Interviewer: The target is the tRNA threonylcarbamoyladenosine biosynthesis protein TsaE from Verrucomicrobiota, or possibly one domain of it: MLTALELCRPMVSHISHNVEETLKIASTLSAELPPGTIIGLLGDLGAGKTQFARGLAQGITSTSRVHSPTFALVNHYAGGRMPIYHLDLYRLETFDQILSADIEEFFTQRDGLTIVEWYERWQQLAPTRWQPRAILVQLESLNETHRRITIHDSCP

The starting minibinder is: MSRDEELLRRIIILLGLALKILEEVEEVEREDPDYFDDNPYVARSAVQSLDFLIRRIERRLSELDPADVRAIIARRFLEKIRRRLRRFRRRHRR

The two are predicted to dock like this:
């Protein structure tokens, strides 16, 4: 009997028509997530990554206010059913920077939810063997208010 | 590379990241002196990220011989960053 191979979740795609729908999609996703889950947010500037992160925090019932990470590298939110580690990798340009700041430790923690904006940086900079299983959320602007939100597992 | 050389390399990288954030924050202050008073959560996020980096620097420095000239230089640079962060905190405490 094969025991160690996990199957990928099917890709699911949503169209969100406004911020409130984006928040709802995110909160529904996070409501049942176990501690140790990693969520990678992908998409261009302005695609809604921080709004999606806010929705994820709402589904955890965090009492912390989620805010734009303009100068942030790491934010920590408390008060919900597990801690949230909200990372923004935009300003990291090398794997040495990631290792120096112990960023990889947030991918091995088992006590909370790790949310990573600009997850493309991790994909580009970290060696293949370091790539964790994560829920990937791709946000794509369709117009000023509409977004395509695609959710799937990062499977080999 | 020795263990101390690896620690020092990591410290230098962390100092560079902290300085970059601090310089960007100070540039925004020069261009718009009210920005962080109008956006207090942005200010808090900057402080949290700098504190995060400073803690990592301090941890690695504590593993070095305090008499090592390279560690002494790094501690002095860190203290300059700390002073600038304290000034930023005071200015935007409200």
């Amino acid at each position: 009997m094969l025991t160690a191979l996990e199957l990928c979740r099917p890709m699911v795609s949503h169209i969100s028509h406004n911020v409130e729908e984006t928040l709802k999609i995110a909160s529904t996703l996070s409501a049942e997530l176990p501690p140790g889950t990693i969520i990678g947010l992908l998409g261009d500037l302005g695609a809604g990554k921080t709004q999606f992160a806010r929705g994820l925090a709402q589904g955890i019932t965090s009492t912390s206010r989620v805010h734009s990470p303009t100068f942030a590298l790491v934010n920590h939110y408390a008060g919900g059913r597990m801690p949230i580690y909200h990372l923004d990798l935009y300003r990291l340009e090398t794997f040495d920077q990631i290792l120096s700041a112990d960023i990889e430790e947030f991918f091995t923690q088992r006590d909370g939810l790790t949310i990573v904006e600009w997850y493309e940086r991790w994909q580009q900079l970290a060696p293949t063997r370091w790539q964790p299983r994560a829920i990937l959320v791709q946000l794509e602007s369709l117009n000023e208010t509409h977004r395509r939100i695609t959710i799937h597992d990062s499977c080999p | 590379m020795s263990r101390d050389e690896e620690l020092l390399r990591r410290i230098i990288i962390l100092l560079g990241l902290a300085l970059k954030i601090l310089e960007e924050v100070e540039e925004v202050e020069r261009e718009d002196p009210d920005y962080f008073d109008d956006n207090p959560y942005v200010a808090r996020s900057a402080v949290q990220s700098l504190d995060f980096l400073i803690r990592r620097i301090e941890r690695r420095l504590s593993e070095l011989d305090p008499a090592d000239v390279r560690a002494i230089i790094a501690r002095r640079f860190l203290e300059k960053i700390r002073r600038r962060l304290r000034r930023f905190r005071r200015r935007h405490r409200r």

Designer: All structures and outcomes here are model predictions, untested by experiment.

Interviewer: The first trial is I21L, in the binder's first helix, where isoleucine rests against target R91. Does it improve or spoil binding?

Designer: It is predicted to improve it, so it carries forward. Leucine contacts target F71 instead, and an aromatic ring probably suits this nonpolar side chain better. Binder R56 and R59 also gain salt bridges to target E105.

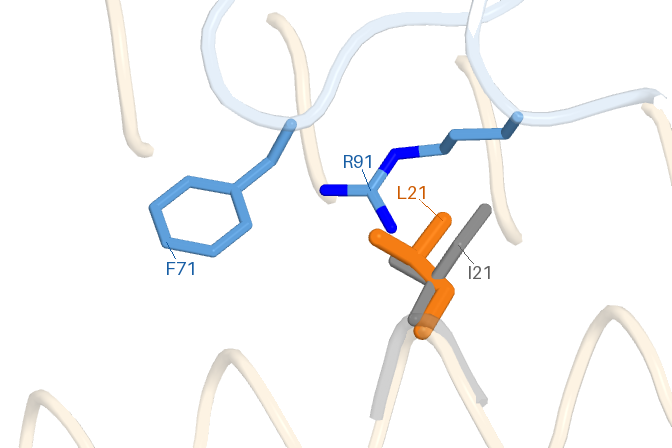
I21L near target F71 and R91, with the old side chain gray, the new one orange and target residues blue. Throughout, dashed lines are the polar contacts of just the one model drawn; the text follows the consensus of the predictions, so the two can differ.

Interviewer: In the same helix, L14 touches target S100 and A101. Does L14M bind more strongly than the best design so far?

Designer: No, predicted binding weakens. Methionine keeps those neighbors, but its flexibility may make it costlier to hold in place. Binder R59 also loses its bridge to target E105.

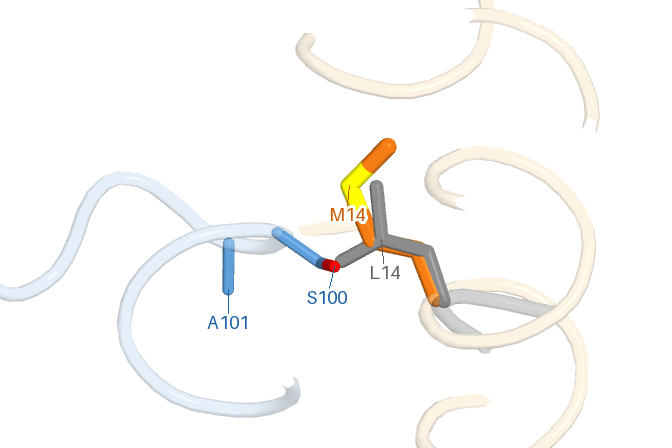
L14M beside target S100 and A101.

Interviewer: Y41D+V42E+S49T+R56K changes the second helix. Y41 touches target R65 and H67, V42 touches F71, S49 hydrogen-bonds to the backbone of L73 and V74, and R56 pairs with D102 and E105. Can I order it without risking binding?

Designer: Yes, binding is expected to improve, and all four mutations stay. Binder D41 forms a salt bridge with target R65, E42 hydrogen-bonds to T70, T49 bonds to the backbone of F71 and L73, and K56 keeps the D102 bridge. Better polar pairing may explain the gain, but no single mutation can be credited.

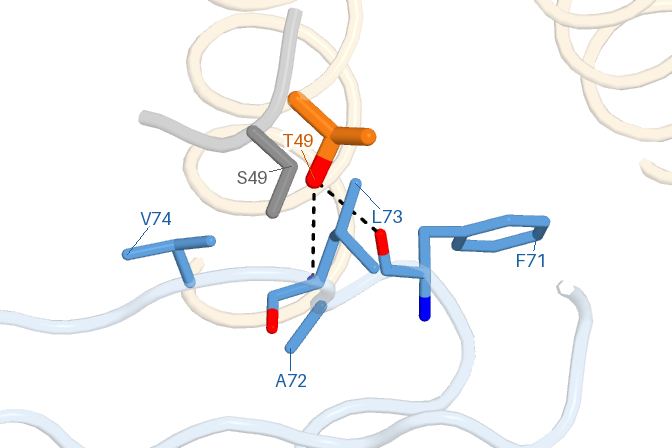
S49T with target F71, A72, L73 and V74.

Interviewer: Binder R60 pairs with target D102 and hydrogen-bonds to the S100 backbone. Does R60Q help or hurt?

Designer: It hurts predicted binding. Glutamine only grazes target S100, probably lacking the charge and reach to keep those bonds.

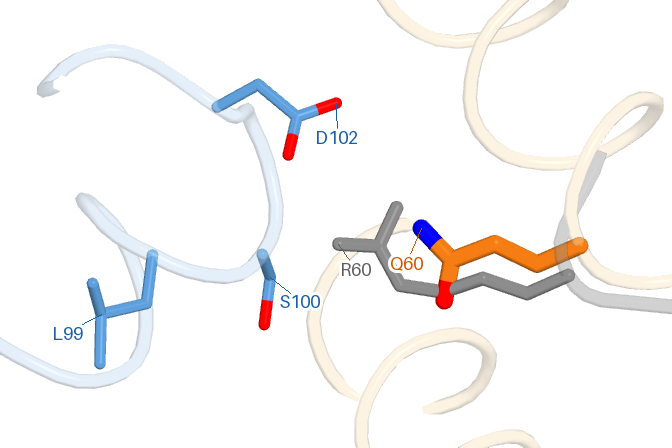
R60Q near target L99, S100 and D102.

Interviewer: F36, in the binder's loop, lies against target F71. Does F36Y strengthen binding?

Designer: No, predicted binding is much weaker. Tyrosine still touches target F71, so the contacts don't explain it. Perhaps the added hydroxyl is poorly accommodated.

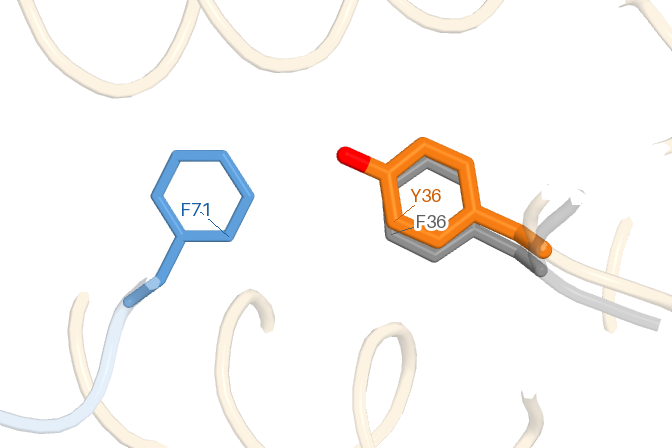
F36Y against target F71.

Interviewer: Consider L14K+Y35F+A46P+T49L. Binder L14 touches target S100 and A101, Y35 has no consistent partner, A46 meets F71, and T49 bonds to the backbone of F71 and L73. Is it safe to order?

Designer: No, binding is expected to fall sharply, and the binder cannot be placed reliably. Proline can disrupt a helix and leucine lacks threonine's hydroxyl, but the causes can't be separated.

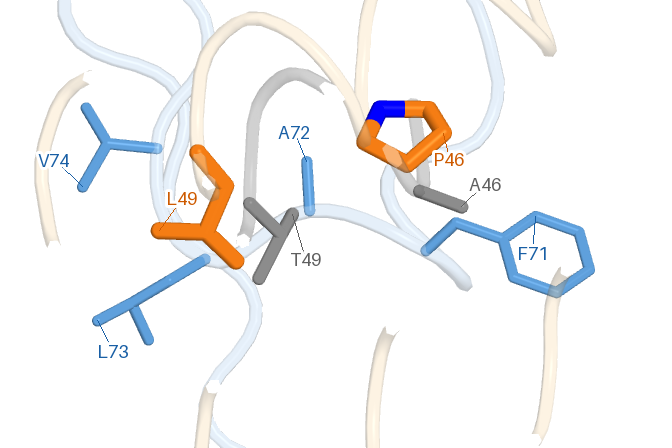
T49L and A46P with target F71, A72, L73 and V74.

Interviewer: Binder E42 touches target P69 and hydrogen-bonds to T70's side chain and backbone. Is E42L a gain or a loss?

Designer: A predicted loss. Leucine lies against target S68 and F71, which apparently doesn't make up for the missing hydrogen bonds.

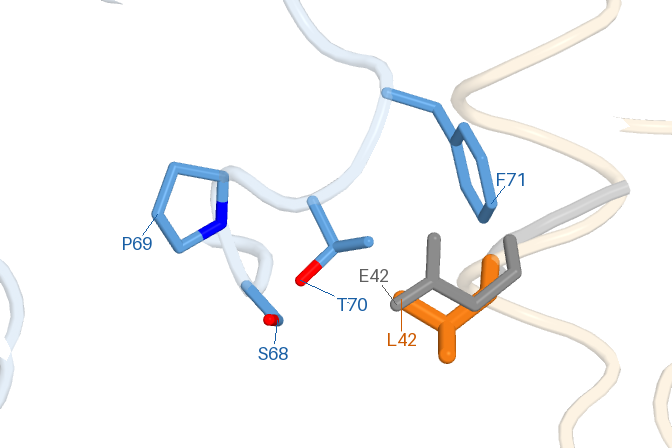
E42L among target S68, P69, T70 and F71.

Interviewer: Does E42D, shortening that same T70 partner, give stronger binding?

Designer: No, predicted binding about matches the best design so far, so glutamate stays. Aspartate hydrogen-bonds to target S68 and touches F71. Bonding to this loop seems to matter more than the exact partner.

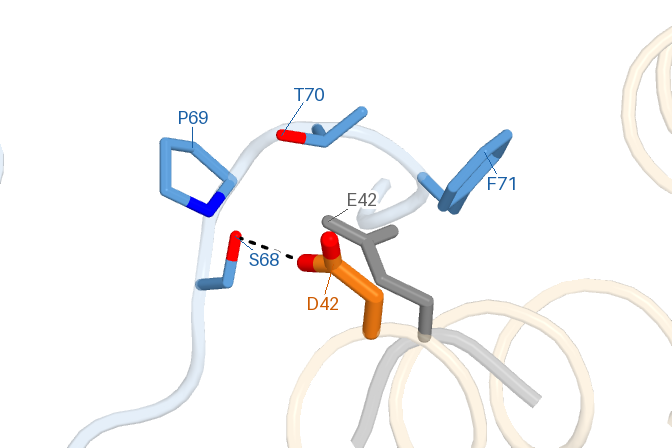
E42D among target S68, P69, T70 and F71.

Interviewer: Next is R9Q+I13W+E42H+Q48N. Binder R9 pairs with target D96, I13 touches D96, Q97 and S100, E42 bonds to T70, and Q48 brushes N75. Can I order it without losing binding?

Designer: No, the prediction is far worse, with no dependable binding arrangement. Tryptophan might crowd the target helix, and histidine replaces a useful carboxylate, but neither effect is isolated.

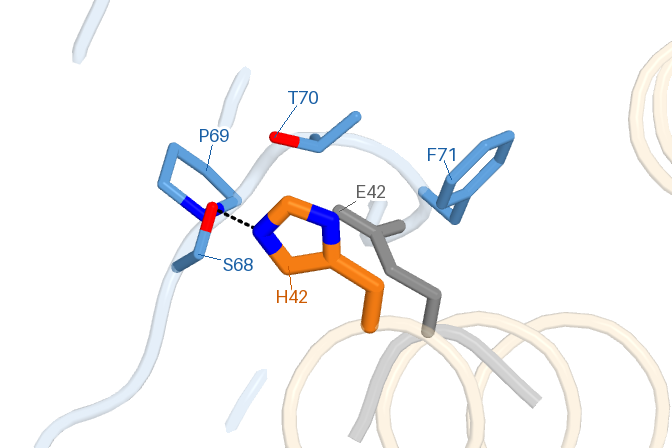
E42H near target S68, P69, T70 and F71.

Interviewer: F52, in the binder's second helix, sits against target L73, V74 and A101. Does F52Y improve or spoil binding?

Designer: It improves predicted binding and joins the best design so far. The ring keeps those contacts, and tyrosine adds a hydrogen bond to the target A101 backbone. Its hydroxyl has a partner here, which likely explains the gain.

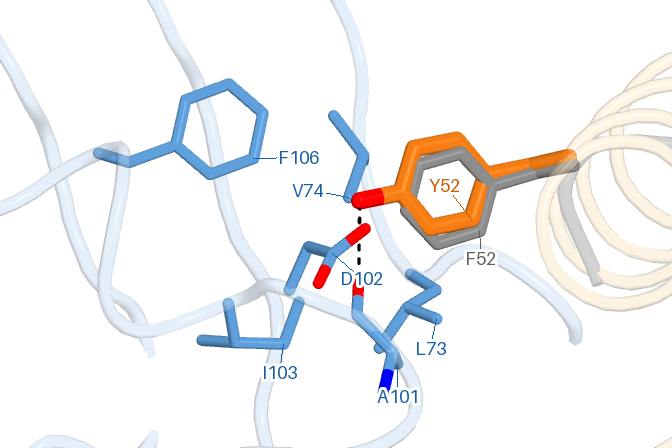
F52Y with target L73, V74, A101 and nearby residues.

Interviewer: Y52S swaps that ring, which rests on target L73, V74 and A101, for a short side chain with a hydroxyl. Is binding stronger?

Designer: No, it is predicted to be far weaker. Serine makes no lasting target contact, and binder E42 loses a hydrogen bond to target T70. The ring probably both covers the nonpolar patch and positions the hydroxyl.

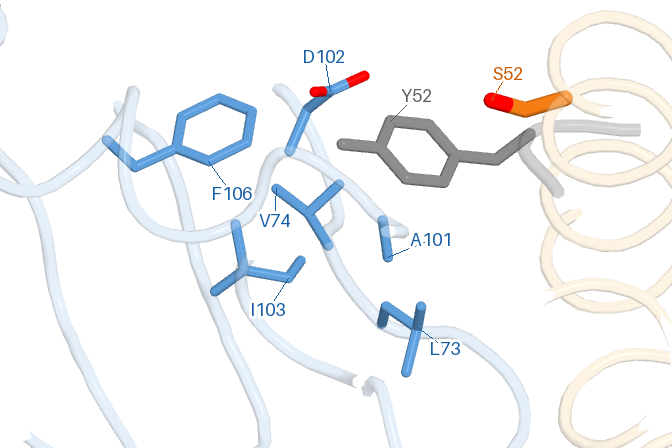
Y52S with target L73, V74, A101 and nearby residues.

Interviewer: E24, in the binder's first helix, forms a salt bridge with target R91. Is E24T a safe order?

Designer: No, binding is expected to drop. Threonine touches target F71, but that seems a poor trade for the charge pair.

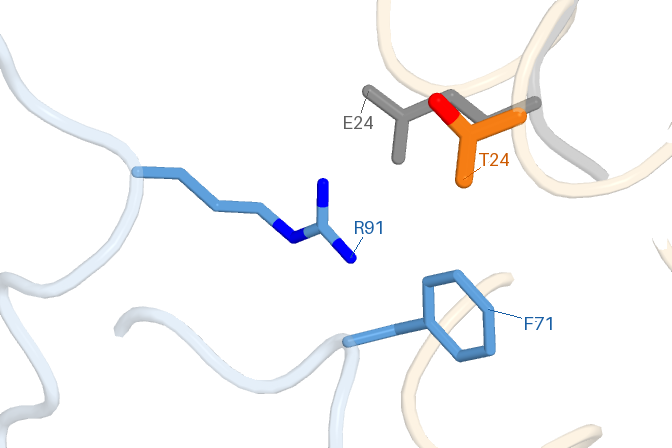
E24T near target F71 and R91.

Interviewer: Take R10K+L17A+A46L+K56S. Binder R10 bonds to target D96 and touches L99 and S100, L17 meets L92 and Q97, A46 meets F71, and K56 pairs with D102. Better or worse?

Designer: Predicted binding is much worse, and the binder's placement is uncertain. Lost bulk at 17, added bulk at 46 and lost charge at 56 could all contribute.

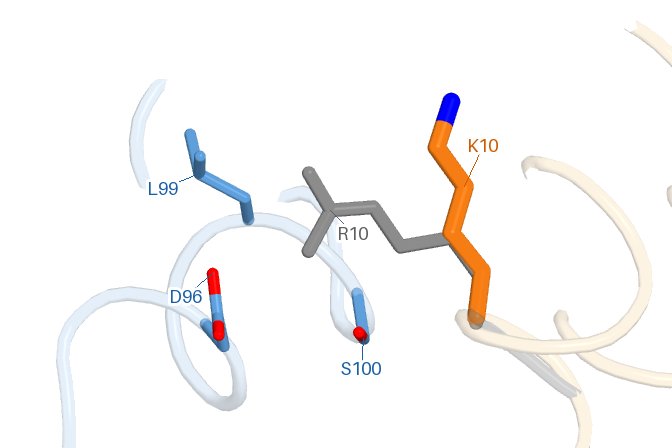
R10K near target D96, L99 and S100, with the variant laid onto the earlier design's pose.

Interviewer: In the first helix, L17 touches target L92 and Q97, K20 pairs with E93, and L21 and V25 meet F71. Does L17F+K20N+L21P+V25K strengthen binding?

Designer: No, predicted binding falls steeply, and no trustworthy complex emerges. A mid-helix proline and a charge facing target F71 are plausible causes, though neither is tried alone.

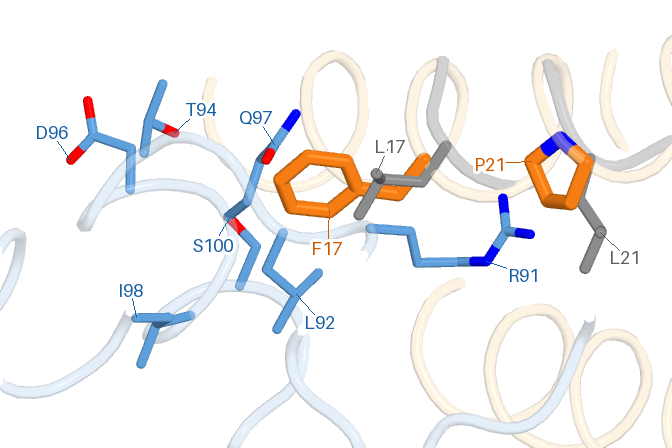
L17F and L21P near target R91, L92 and Q97, with the variant overlaid on the earlier design's pose.

Interviewer: Binder R9 has a salt bridge to target D96. Can I order R9Y without sacrificing binding?

Designer: Yes, binding is expected to hold steady, though arginine stays. Tyrosine touches and hydrogen-bonds to target D96, apparently compensating. Binder R10 also pairs with that aspartate, which may make the charge at 9 dispensable.

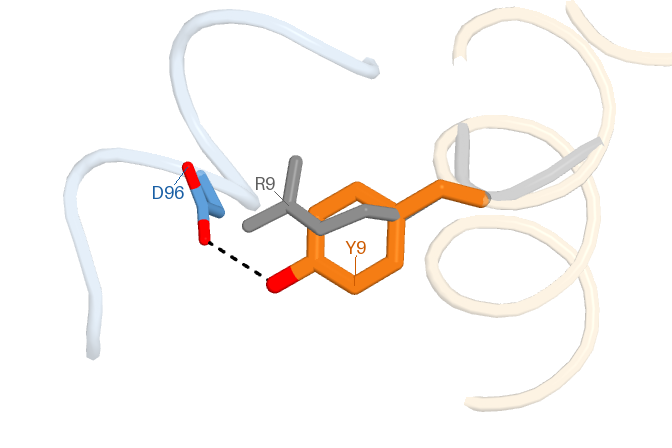
R9Y beside target D96.

Interviewer: Binder Y52 covers target L73 and V74 and bonds to the A101 backbone. Does Y52D help or hurt?

Designer: It hurts predicted binding. Like serine, aspartate finds no consistent target partner, again suggesting that the ring matters. The contacts don't explain why serine fares worse still.

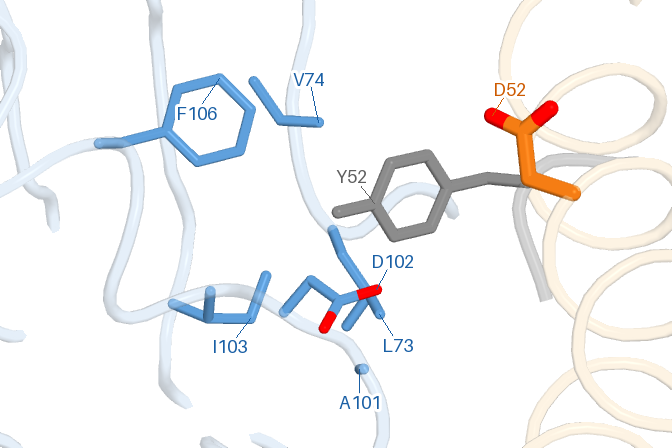
Y52D with target L73, V74, A101 and nearby residues.

Interviewer: A46, in the binder's second helix, touches target F71. Does A46W bring stronger binding?

Designer: No, predicted binding weakens greatly. Tryptophan still touches target F71, but binder S45 and T49 lose hydrogen bonds to the backbone of target A72 and F71. Its bulk probably pushes the helix out of position.

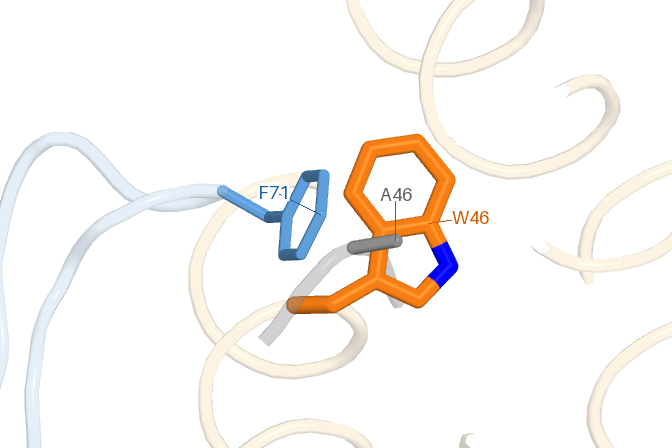
A46W against target F71.

Interviewer: Binder S45 touches target P69 and F71 and hydrogen-bonds to the A72 backbone. Can I safely order S45A?

Designer: Yes, binding is expected to stay about level, so serine is retained. Alanine nestles against target P69, F71 and A72, while binder E42 gains a bond to the F71 backbone, possibly offsetting the lost hydroxyl.

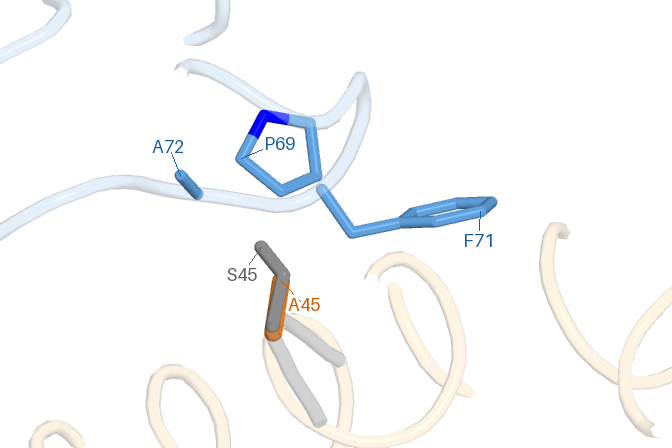
S45A with target P69, F71 and A72.

Interviewer: Which design is best overall?

Designer: The one carrying I21L+Y41D+V42E+S49T+F52Y+R56K. Its interface is confidently modelled, and it is predicted to bind far better than the start. Its sequence is: MSRDEELLRRIIILLGLALKLLEEVEEVEREDPDYFDDNPDEARSAVQTLDYLIRKIERRLSELDPADVRAIIARRFLEKIRRRLRRFRRRHRR

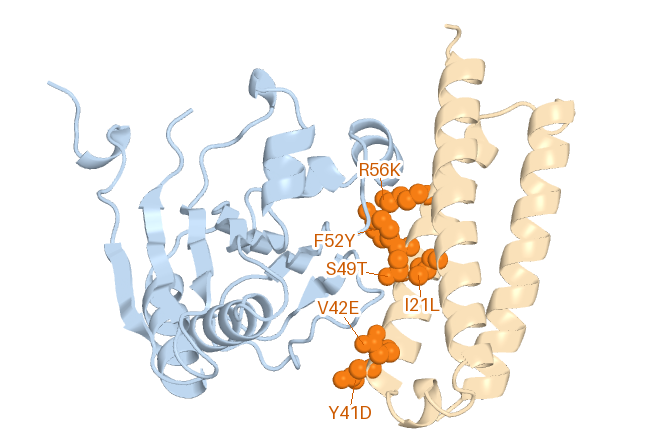
The final complex, with the target pale blue, the binder pale orange and side chains that differ from the start as orange spheres.

Interviewer: What does this target want from a binder?

Designer: The predictions favor surrounding target F71 with nonpolar binder residues: L21, V25, F36 and a small A46. They favor an aromatic ring at binder position 52, preferably tyrosine, which covers target L73 and V74 and bonds to the A101 backbone. Leucine is preferred to methionine at binder 14.

Around these, they favor an acid at binder 42 to hydrogen-bond with the target's S68 to T70 loop, and opposite charges from binder E24 to target R91 and binder R60 to target D102. Binder D41, T49 and K56 fit this polar pattern, but are supported only as part of a group. Binder 9 tolerates tyrosine, and 45 alanine.

They argue against tyrosine at binder 36, tryptophan at 46, short polar side chains at 52, and giving up the polar bonds at 24, 42 or 60. Helix prolines are best avoided too, though they appear only alongside other mutations.